Target, a putative cro-like protein from Lactobacillaceae: MKKEINLALIRERRLKRGFSNEDMAKSLGLASSDKYFRREHGIYKFQASELPALSKKLGIPLEKFFI

Starting nanobody: QVQLVESGGGLVQAGGSLRLSCAVSGRTFGVYLMGWFRQAPGKEREFVATIDWADGYALYADSVKGRFTISRDTAKNMVFLQMNSLKIEDTALYYCAVRLPLVYSNSLRASAYNYWGQGTQVTVSS

Predicted complex (target, then binder):
């Protein structure tokens, strides 16, 4: 069974912490806020190398990202 | 059960403007994205614009960037598409669509959206 990333949890936590798409893009080393938006809304997948920074920024353990 | 009703389409001369509206009703709790798609005769339905319901961040297709603006009114459960500097190539049936959370698919693809309206025709003449 292929695991999916819980995009709703990521979005909910970002909004709760008051981070913009730009804040998240900077934290993940992405070139623009549009690149973060595309990930949060399933246009692109988060890369494995981005997940540790995502976990740290949002305070979500890596294993909790997966459904 | 989400219902979407588009309005505001019509005939307009090239260079003109139109404003499309989409009224959203039914079970709207949990809506994440709203989007506009369009379909010209003999072509696939294509992405135009999308907006995050919570914070209003918008993404546009390259072909409409700078000319079209998507916006939303969360109090009225409405989404709008302001279309300026219209071109003949913008002629199409325009659809409003809603995406619910936890769908992993590409938000630029029509298959990523769960509910659709019946569409409103925009015709741009020279």
């Amino acid at each position: 069974m292929k695991k999916e990333i819980n995009l709703a949890l990521i979005r909910e936590r970002r909004l709760k912490r008051g981070f913009s798409n730009e804040d998240m893009a900077k934290s993940l080393g992405l070139a623009s806020s549009d690149k973060y938006f595309r990930r949060e809304h399933g246009i692109y997948k988060f890369q494995a190398s981005e997940l540790p920074a995502l976990s740290k920024k949002l305070g979500i353990p890596l294993e909790k990202f997966f459904i | 059960q989400v219902q979407l009703v588009e309005s505001g389409g019509g005939l307009v001369q090239a260079g003109g403007s139109l404003r499309l509206s989409c009224a959203v009703s039914g079970r709207t709790f949990g809506v994440y994205l709203m989007g506009w798609f369009r379909q010209a005769p003999g072509k696939e339905r294509e992405f135009v614009a999308t907006i995050d319901w919570a914070d209003g961040y918008a993404l546009y297709a390259d072909s409409v960037k700078g000319r079209f603006t998507i916006s939303r009114d969360t109090a009225k459960n409405m989404v709008f598409l302001q279309m300026n500097s219209l071109k003949i190539e913008d002629t199409a049936l325009y659809y409003c669509a809603v995406r619910l959370p936890l769908v992993y698919s590409n938000s630029l693809r029509a298959s990523a959206y769960n509910y659709w309206g019946q569409g409103t025709q925009v015709t741009v003449s020279s």

The site is mostly helical. It includes the target's L7, A8, R11, R14, L15 and N21, a second stretch with S33, D34, F37, R38, E40 and H41, and the loop residues E4, G42 and I43. Residues are numbered sequentially along each chain, not by an antibody scheme. All structures and binding effects described here are computed, and however believable, none has been measured.

Every mutation is made in the nanobody. Each mutant is built from and compared with the parent sequence, meaning the best design up to that point.

What happens when D is changed to E at position 52, in CDR2?

Result: Predicted affinity falls. D52 forms a salt bridge with the target's R11 and hydrogen bonds to its H41, while lying near the like-charged E40. The mutant cannot be placed reliably on the target. Glutamate keeps the charge but is one carbon longer, so reach probably matters here as well as charge. The parent sequence stays.

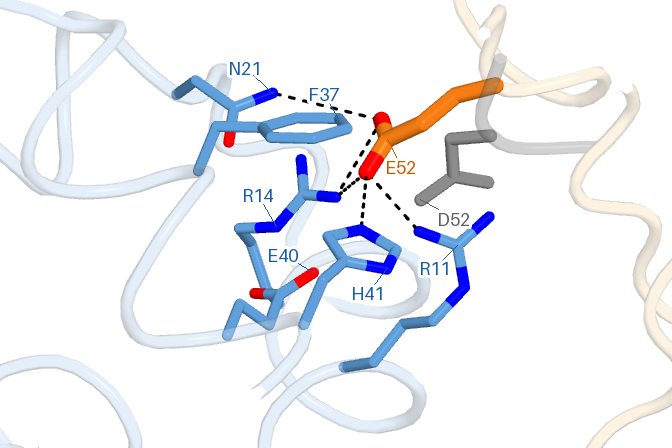
D to E at position 52 near R11, E40 and H41, with the old side chain gray, the new one orange and target residues blue. Only one of the repeated predictions is pictured each time, with dashes for its possible hydrogen bonds; some don't hold up in repeat predictions, and the text doesn't count them.

How does a mutant with D to Y at position 52 and N to F at position 106 fare?

Result: Predicted affinity falls steeply, and both mutations are dropped. Tyrosine cannot make the salt bridge from position 52 to the target's R11, and phenylalanine puts a large ring where N106, in CDR3, rests against the target's I43. No dependable binding arrangement emerges, and either mutation could be responsible.

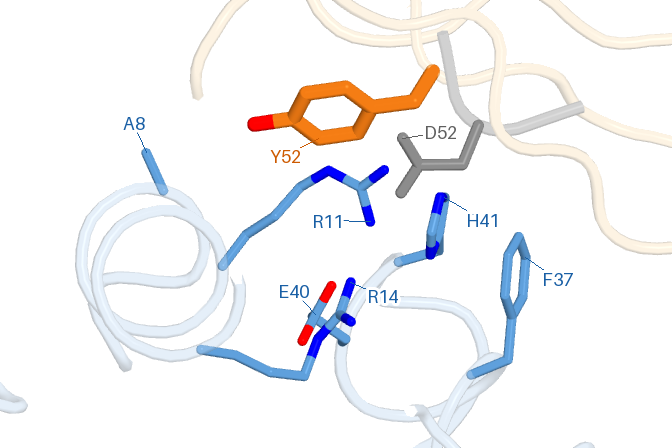
D to Y at position 52, among target residues R11, R14, E40 and H41.

What is the effect of L to R at position 102, in CDR3?

Result: Predicted affinity holds steady. L102 only grazes the target's N6 and A8, and arginine grazes A8 alone. The new positive charge finds no partner at this edge of the interface, and the parent sequence is unchanged.

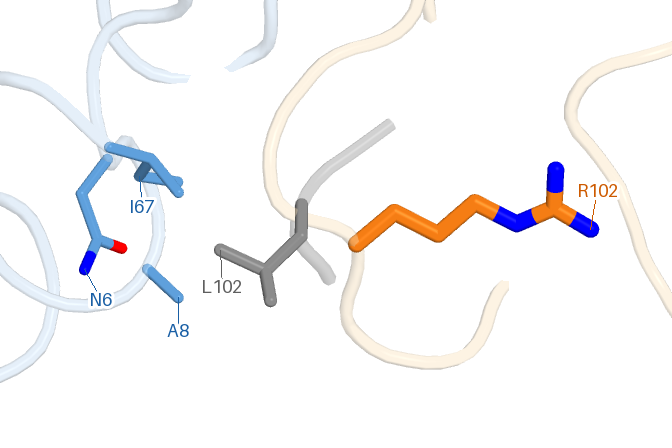
L to R at position 102, beside the target's N6 and A8.

What follows from L to R at position 59, in CDR2?

Result: The mutation lowers predicted affinity and is discarded. L59 lies against the target's D34, F37 and R38, whereas the mutant's position on the target is uncertain. Arginine could in principle pair with D34, but it may suit the F37 ring less well than leucine does, and it brings a positive charge toward R38.

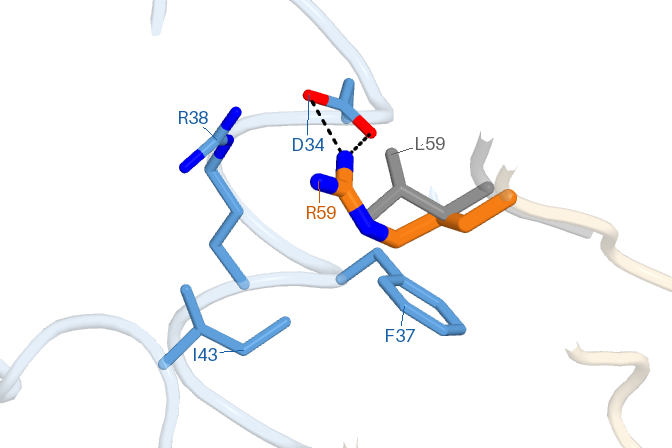
L to R at position 59, with target residues D34, F37 and R38.

How does the complex respond to S to L at position 107, in CDR3?

Result: There is no real change in predicted affinity. S107 hydrogen bonds to the backbone of the target's H41. Leucine makes a backbone-to-backbone hydrogen bond with H41 and adds packing against F37, H41 and I43. The serine hydroxyl thus seems dispensable, yet the extra contacts bring no net gain. The parent sequence keeps serine.

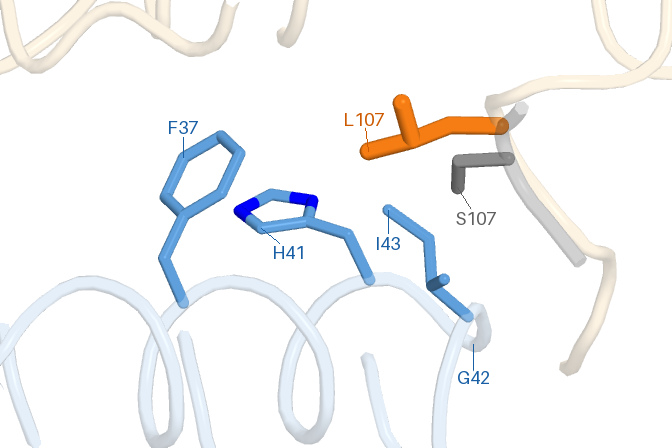
S to L at position 107, near the target's F37, H41 and I43.

What comes of pairing L to I at position 102 with S to G at position 105?

Result: Predicted affinity stays about level, so neither mutation is adopted. Isoleucine brushes the target's A8, where leucine brushes N6 and A8. S105 skims the target's H41 and G42, and glycine skims these and L7. Both CDR3 positions make only marginal contact before and after.

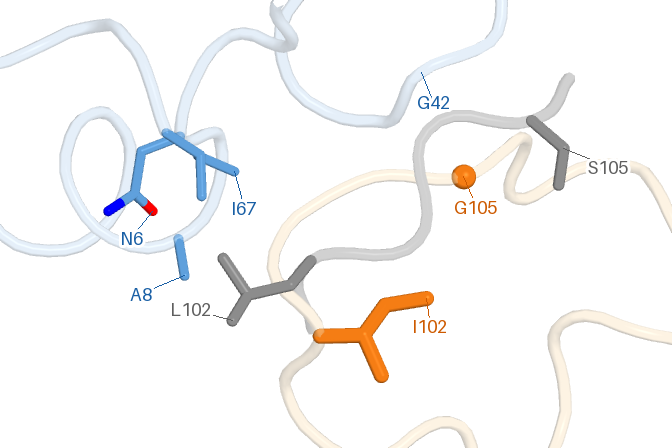
L to I at position 102 and S to G at position 105, with target residues N6, A8 and G42.

What does Y to N at position 57, in CDR2, do?

Result: Predicted affinity falls. Y57 lies against the target's N21, S33 and F37, and hydrogen bonds to S33 and to both the side chain and backbone of D34. The mutant yields no trustworthy model of the complex. Asparagine can hydrogen bond too, but probably lacks the reach and broad surface of the tyrosine, which is retained.

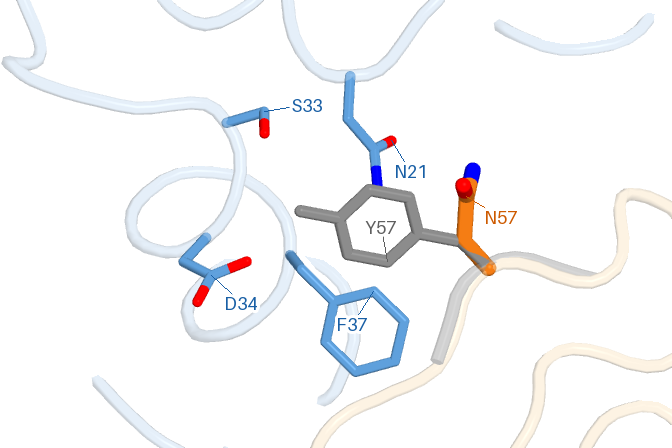
Y to N at position 57, among the target's N21, S33, D34 and F37.

What happens with R to K at position 99 together with S to A at position 107?

Result: Predicted affinity rises sharply. R99, in CDR3, has only a glancing contact with the target's H41, and lysine has no lasting target contact. Alanine gives up the serine hydroxyl, but bonds backbone to backbone with H41 and sits against the target's I43. A small nonpolar group may suit that spot, or lysine may help the loop settle. These modest contact changes do not explain the size of the gain, and neither mutation can be credited alone. This mutant becomes the parent sequence.

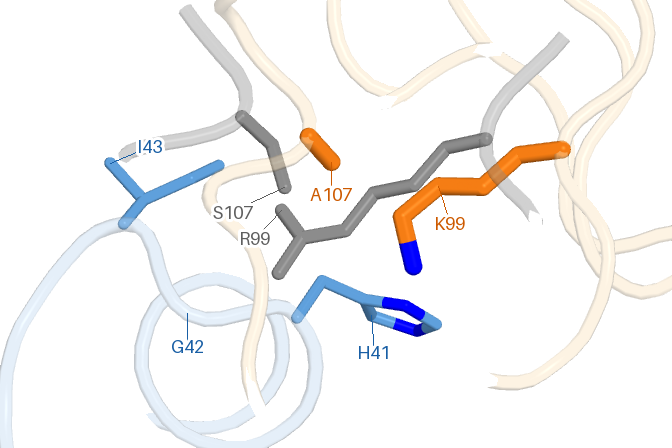
R to K at position 99 and S to A at position 107, with target residues H41, G42 and I43.

How does Y to T at position 104, in CDR3, affect the design?

Result: Predicted affinity rises. Y104 leans on the target's E4, L7 and G42, while the smaller threonine just brushes E4 and L7. Since contact is lost, the contacts alone do not account for the gain, though the ring may be an awkward fit there. T104 joins K99 and A107 in the parent sequence.

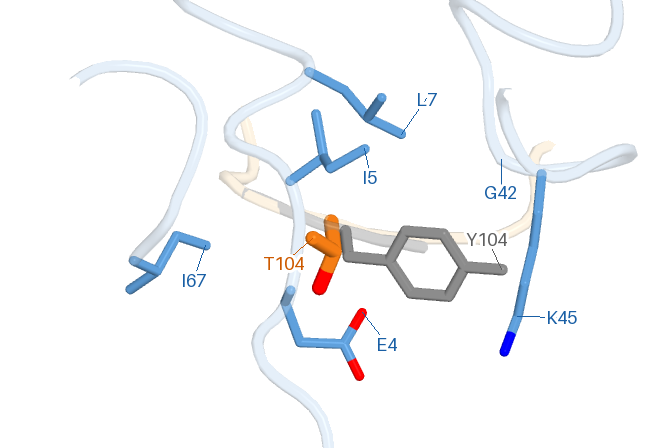
Y to T at position 104, near the target's E4, L7 and G42.

What is the outcome of L to W at position 102?

Result: The mutation leaves predicted affinity much as it is. In this parent sequence L102 makes no consistent contact with the target, and even tryptophan only grazes its A8. The large ring apparently finds no pocket to fill, and it is not kept.

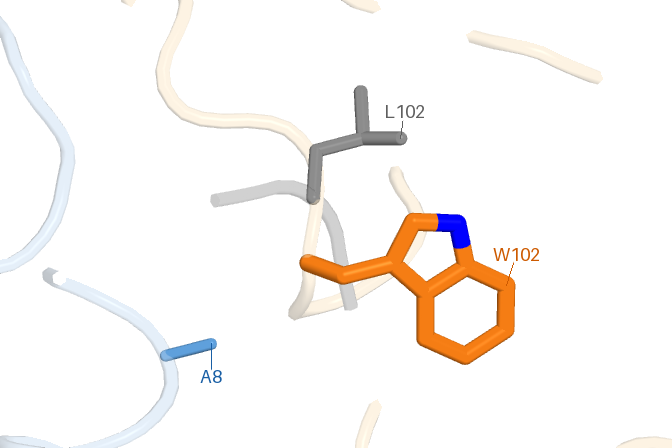
L to W at position 102, beside the target's A8.

What does A to P at position 110, in CDR3, bring about?

Result: Predicted affinity is essentially unchanged. Neither residue stays in contact with the target. Elsewhere the nanobody's Y57 loses its packing against the target's D34, with no evident net cost. Proline restricts the backbone, but any stiffening brings no benefit, so alanine remains.

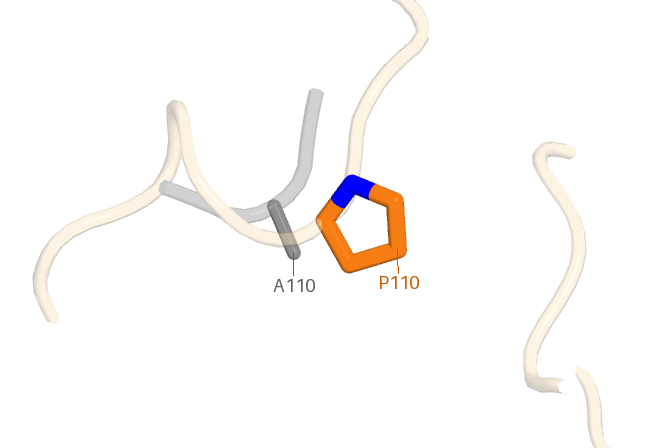
A to P at position 110, with no target residue near enough to be drawn.

How do L to F at position 59 and A to S at position 107 perform together?

Result: Predicted affinity falls, and the parent sequence stands. Phenylalanine keeps leucine's contacts with the target's F37 and R38 and also reaches D34. Serine retains the backbone-to-backbone bond with the target's H41 and adds a side-chain hydrogen bond to that backbone. The nanobody's K65 gains a salt bridge with D34, while Y57 stops packing against it. The ring may crowd Y57, or the returning hydroxyl may be unfavorable, but the two effects cannot be separated. Added contacts evidently need not improve a prediction.

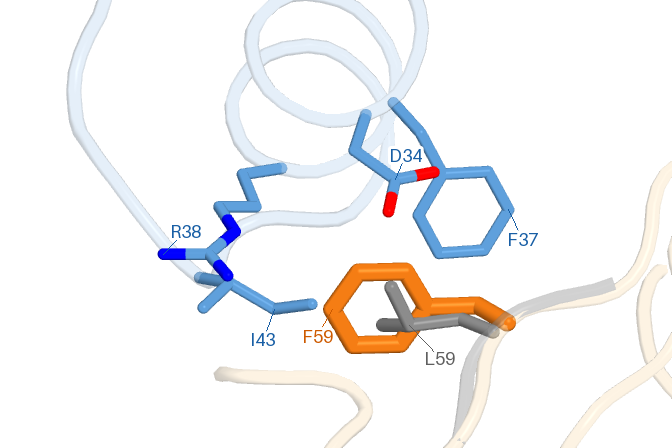
L to F at position 59, with target residues D34, F37 and R38.

What is the effect of L to S at position 102?

Result: Predicted affinity hardly moves. Serine lightly touches the target's L7 and A8, where leucine has no lasting contact. The nanobody's D55 gains contact with the target's L15 and its K65 pairs with D34, while Y57 loses packing on D34. Arginine, isoleucine, tryptophan and serine all prove neutral here, suggesting that this side chain contributes little. Leucine stays.

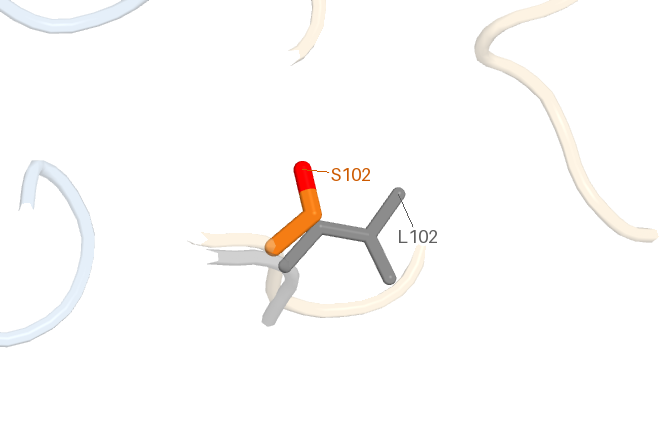
L to S at position 102, with no target residue close enough to appear.

What follows from L to V at position 33, in CDR1, combined with Y to V at position 57?

Result: Predicted affinity falls. L33 touches the target's F37 and H41, but the shorter valine reaches only F37. V57 still lies against the target's N21, S33, D34 and F37, yet loses all of the tyrosine's hydrogen bonds.

Other contacts shift too. The nanobody's V31 gains contact with the target's L15 and a backbone hydrogen bond to R11, and D52 bonds to the target's N21. Meanwhile Y32 leaves R11, A54 leaves L15, and D55 loses its salt bridge with the target's R14. The lost hydrogen bonds are a plausible cause, though either mutation may contribute. Neither is carried forward.

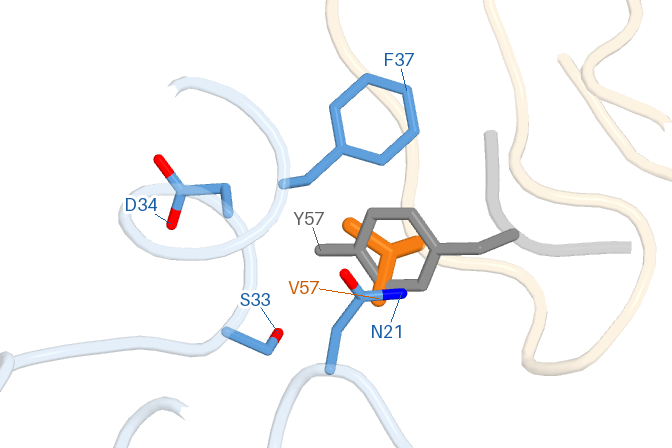
Y to V at position 57, among the target's N21, S33, D34 and F37.

What happens when Y to V at position 57 is paired with A to N at position 107?

Result: A large fall in predicted affinity follows, and the mutant is set aside. No reliable arrangement on the target is found. Valine cannot supply the hydrogen bonds of Y57 to the target's S33 and D34, and asparagine puts a polar amide where A107 meets the backbone of the target's H41. The drop exceeds that of the previous V57 mutant, hinting that N107 adds a cost, but it is not tested alone.

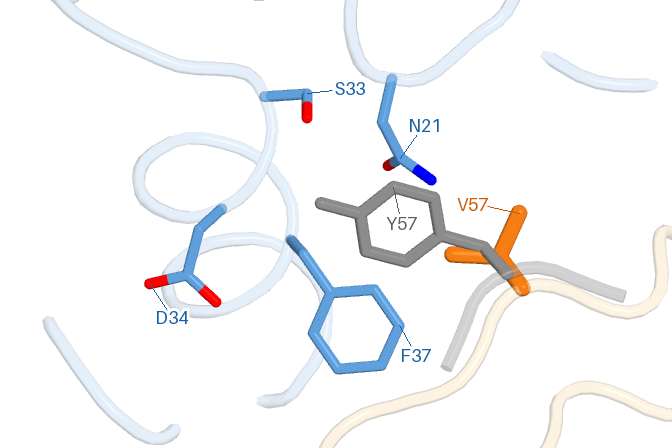
Y to V at position 57, with target residues N21, S33, D34 and F37.

How does the design fare with D to G at position 52 and D to E at position 55, both in CDR2?

Result: Predicted affinity falls a long way. In this parent sequence D52 forms salt bridges with the target's R11 and R14, and D55 pairs with R14. Glycine merely skims R11. E55 takes over both arginines and touches the target's L15, but it also lies near the like-charged E40. The nanobody's V31 gains contact with R11 and L15, while Y32 loses R11. A single carboxylate probably cannot do the work of both aspartates, although the mutations' separate effects are unknown. Both are rejected.

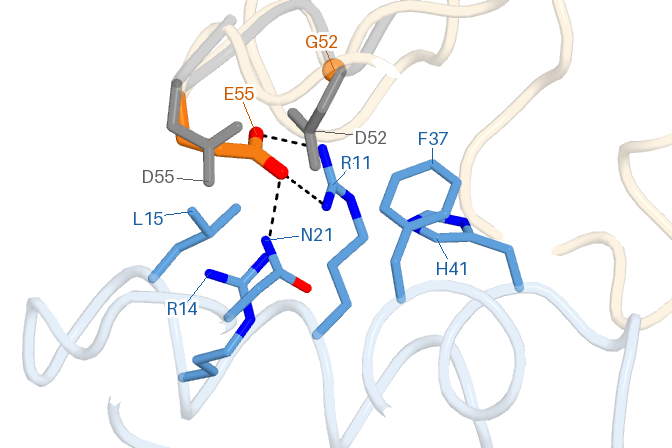
D to G at position 52 and D to E at position 55, near the target's R11, R14 and L15.

The best design overall carries R to K at position 99, Y to T at position 104 and S to A at position 107. Its predicted affinity is far above that of the starting nanobody, and its modelled interface is moderately confident.

Final sequence: QVQLVESGGGLVQAGGSLRLSCAVSGRTFGVYLMGWFRQAPGKEREFVATIDWADGYALYADSVKGRFTISRDTAKNMVFLQMNSLKIEDTALYYCAVKLPLVTSNALRASAYNYWGQGTQVTVSS

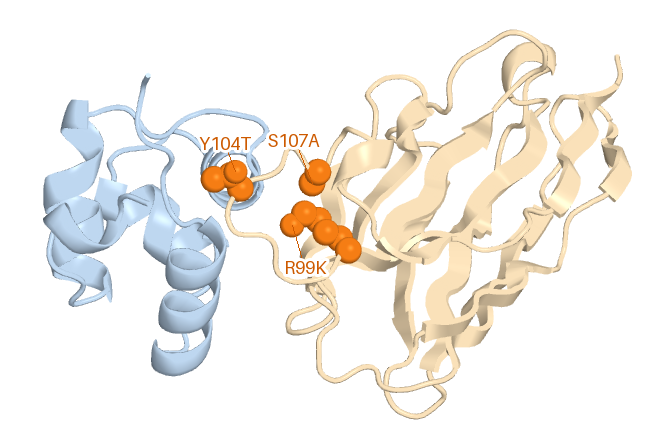
The final complex, with the target pale blue, the nanobody pale orange and the side chains that differ from the start as orange spheres.

For this target, the predictions favor short acidic side chains at nanobody positions 52 and 55, facing the target's R11 and R14, and a tyrosine at 57 that both packs and hydrogen bonds around the target's S33, D34 and F37. The nanobody's L33, T50 and L59 cover F37, while Y32 meets the target's A8 and R11, and A54 meets its L15.

In CDR3, the favored arrangement is a backbone hydrogen bond from position 107 to the target's H41, flanked by N106 and L108 against the target's I43. Alanine at 107 together with lysine at 99 does best, and threonine is preferred to tyrosine at 104. Position 102 tolerates varied side chains without gain, as 110 tolerates proline. The predictions argue against lengthening or removing D52, shrinking Y57 or placing arginine at 59, and they give no reason to add bulk simply to make more contacts.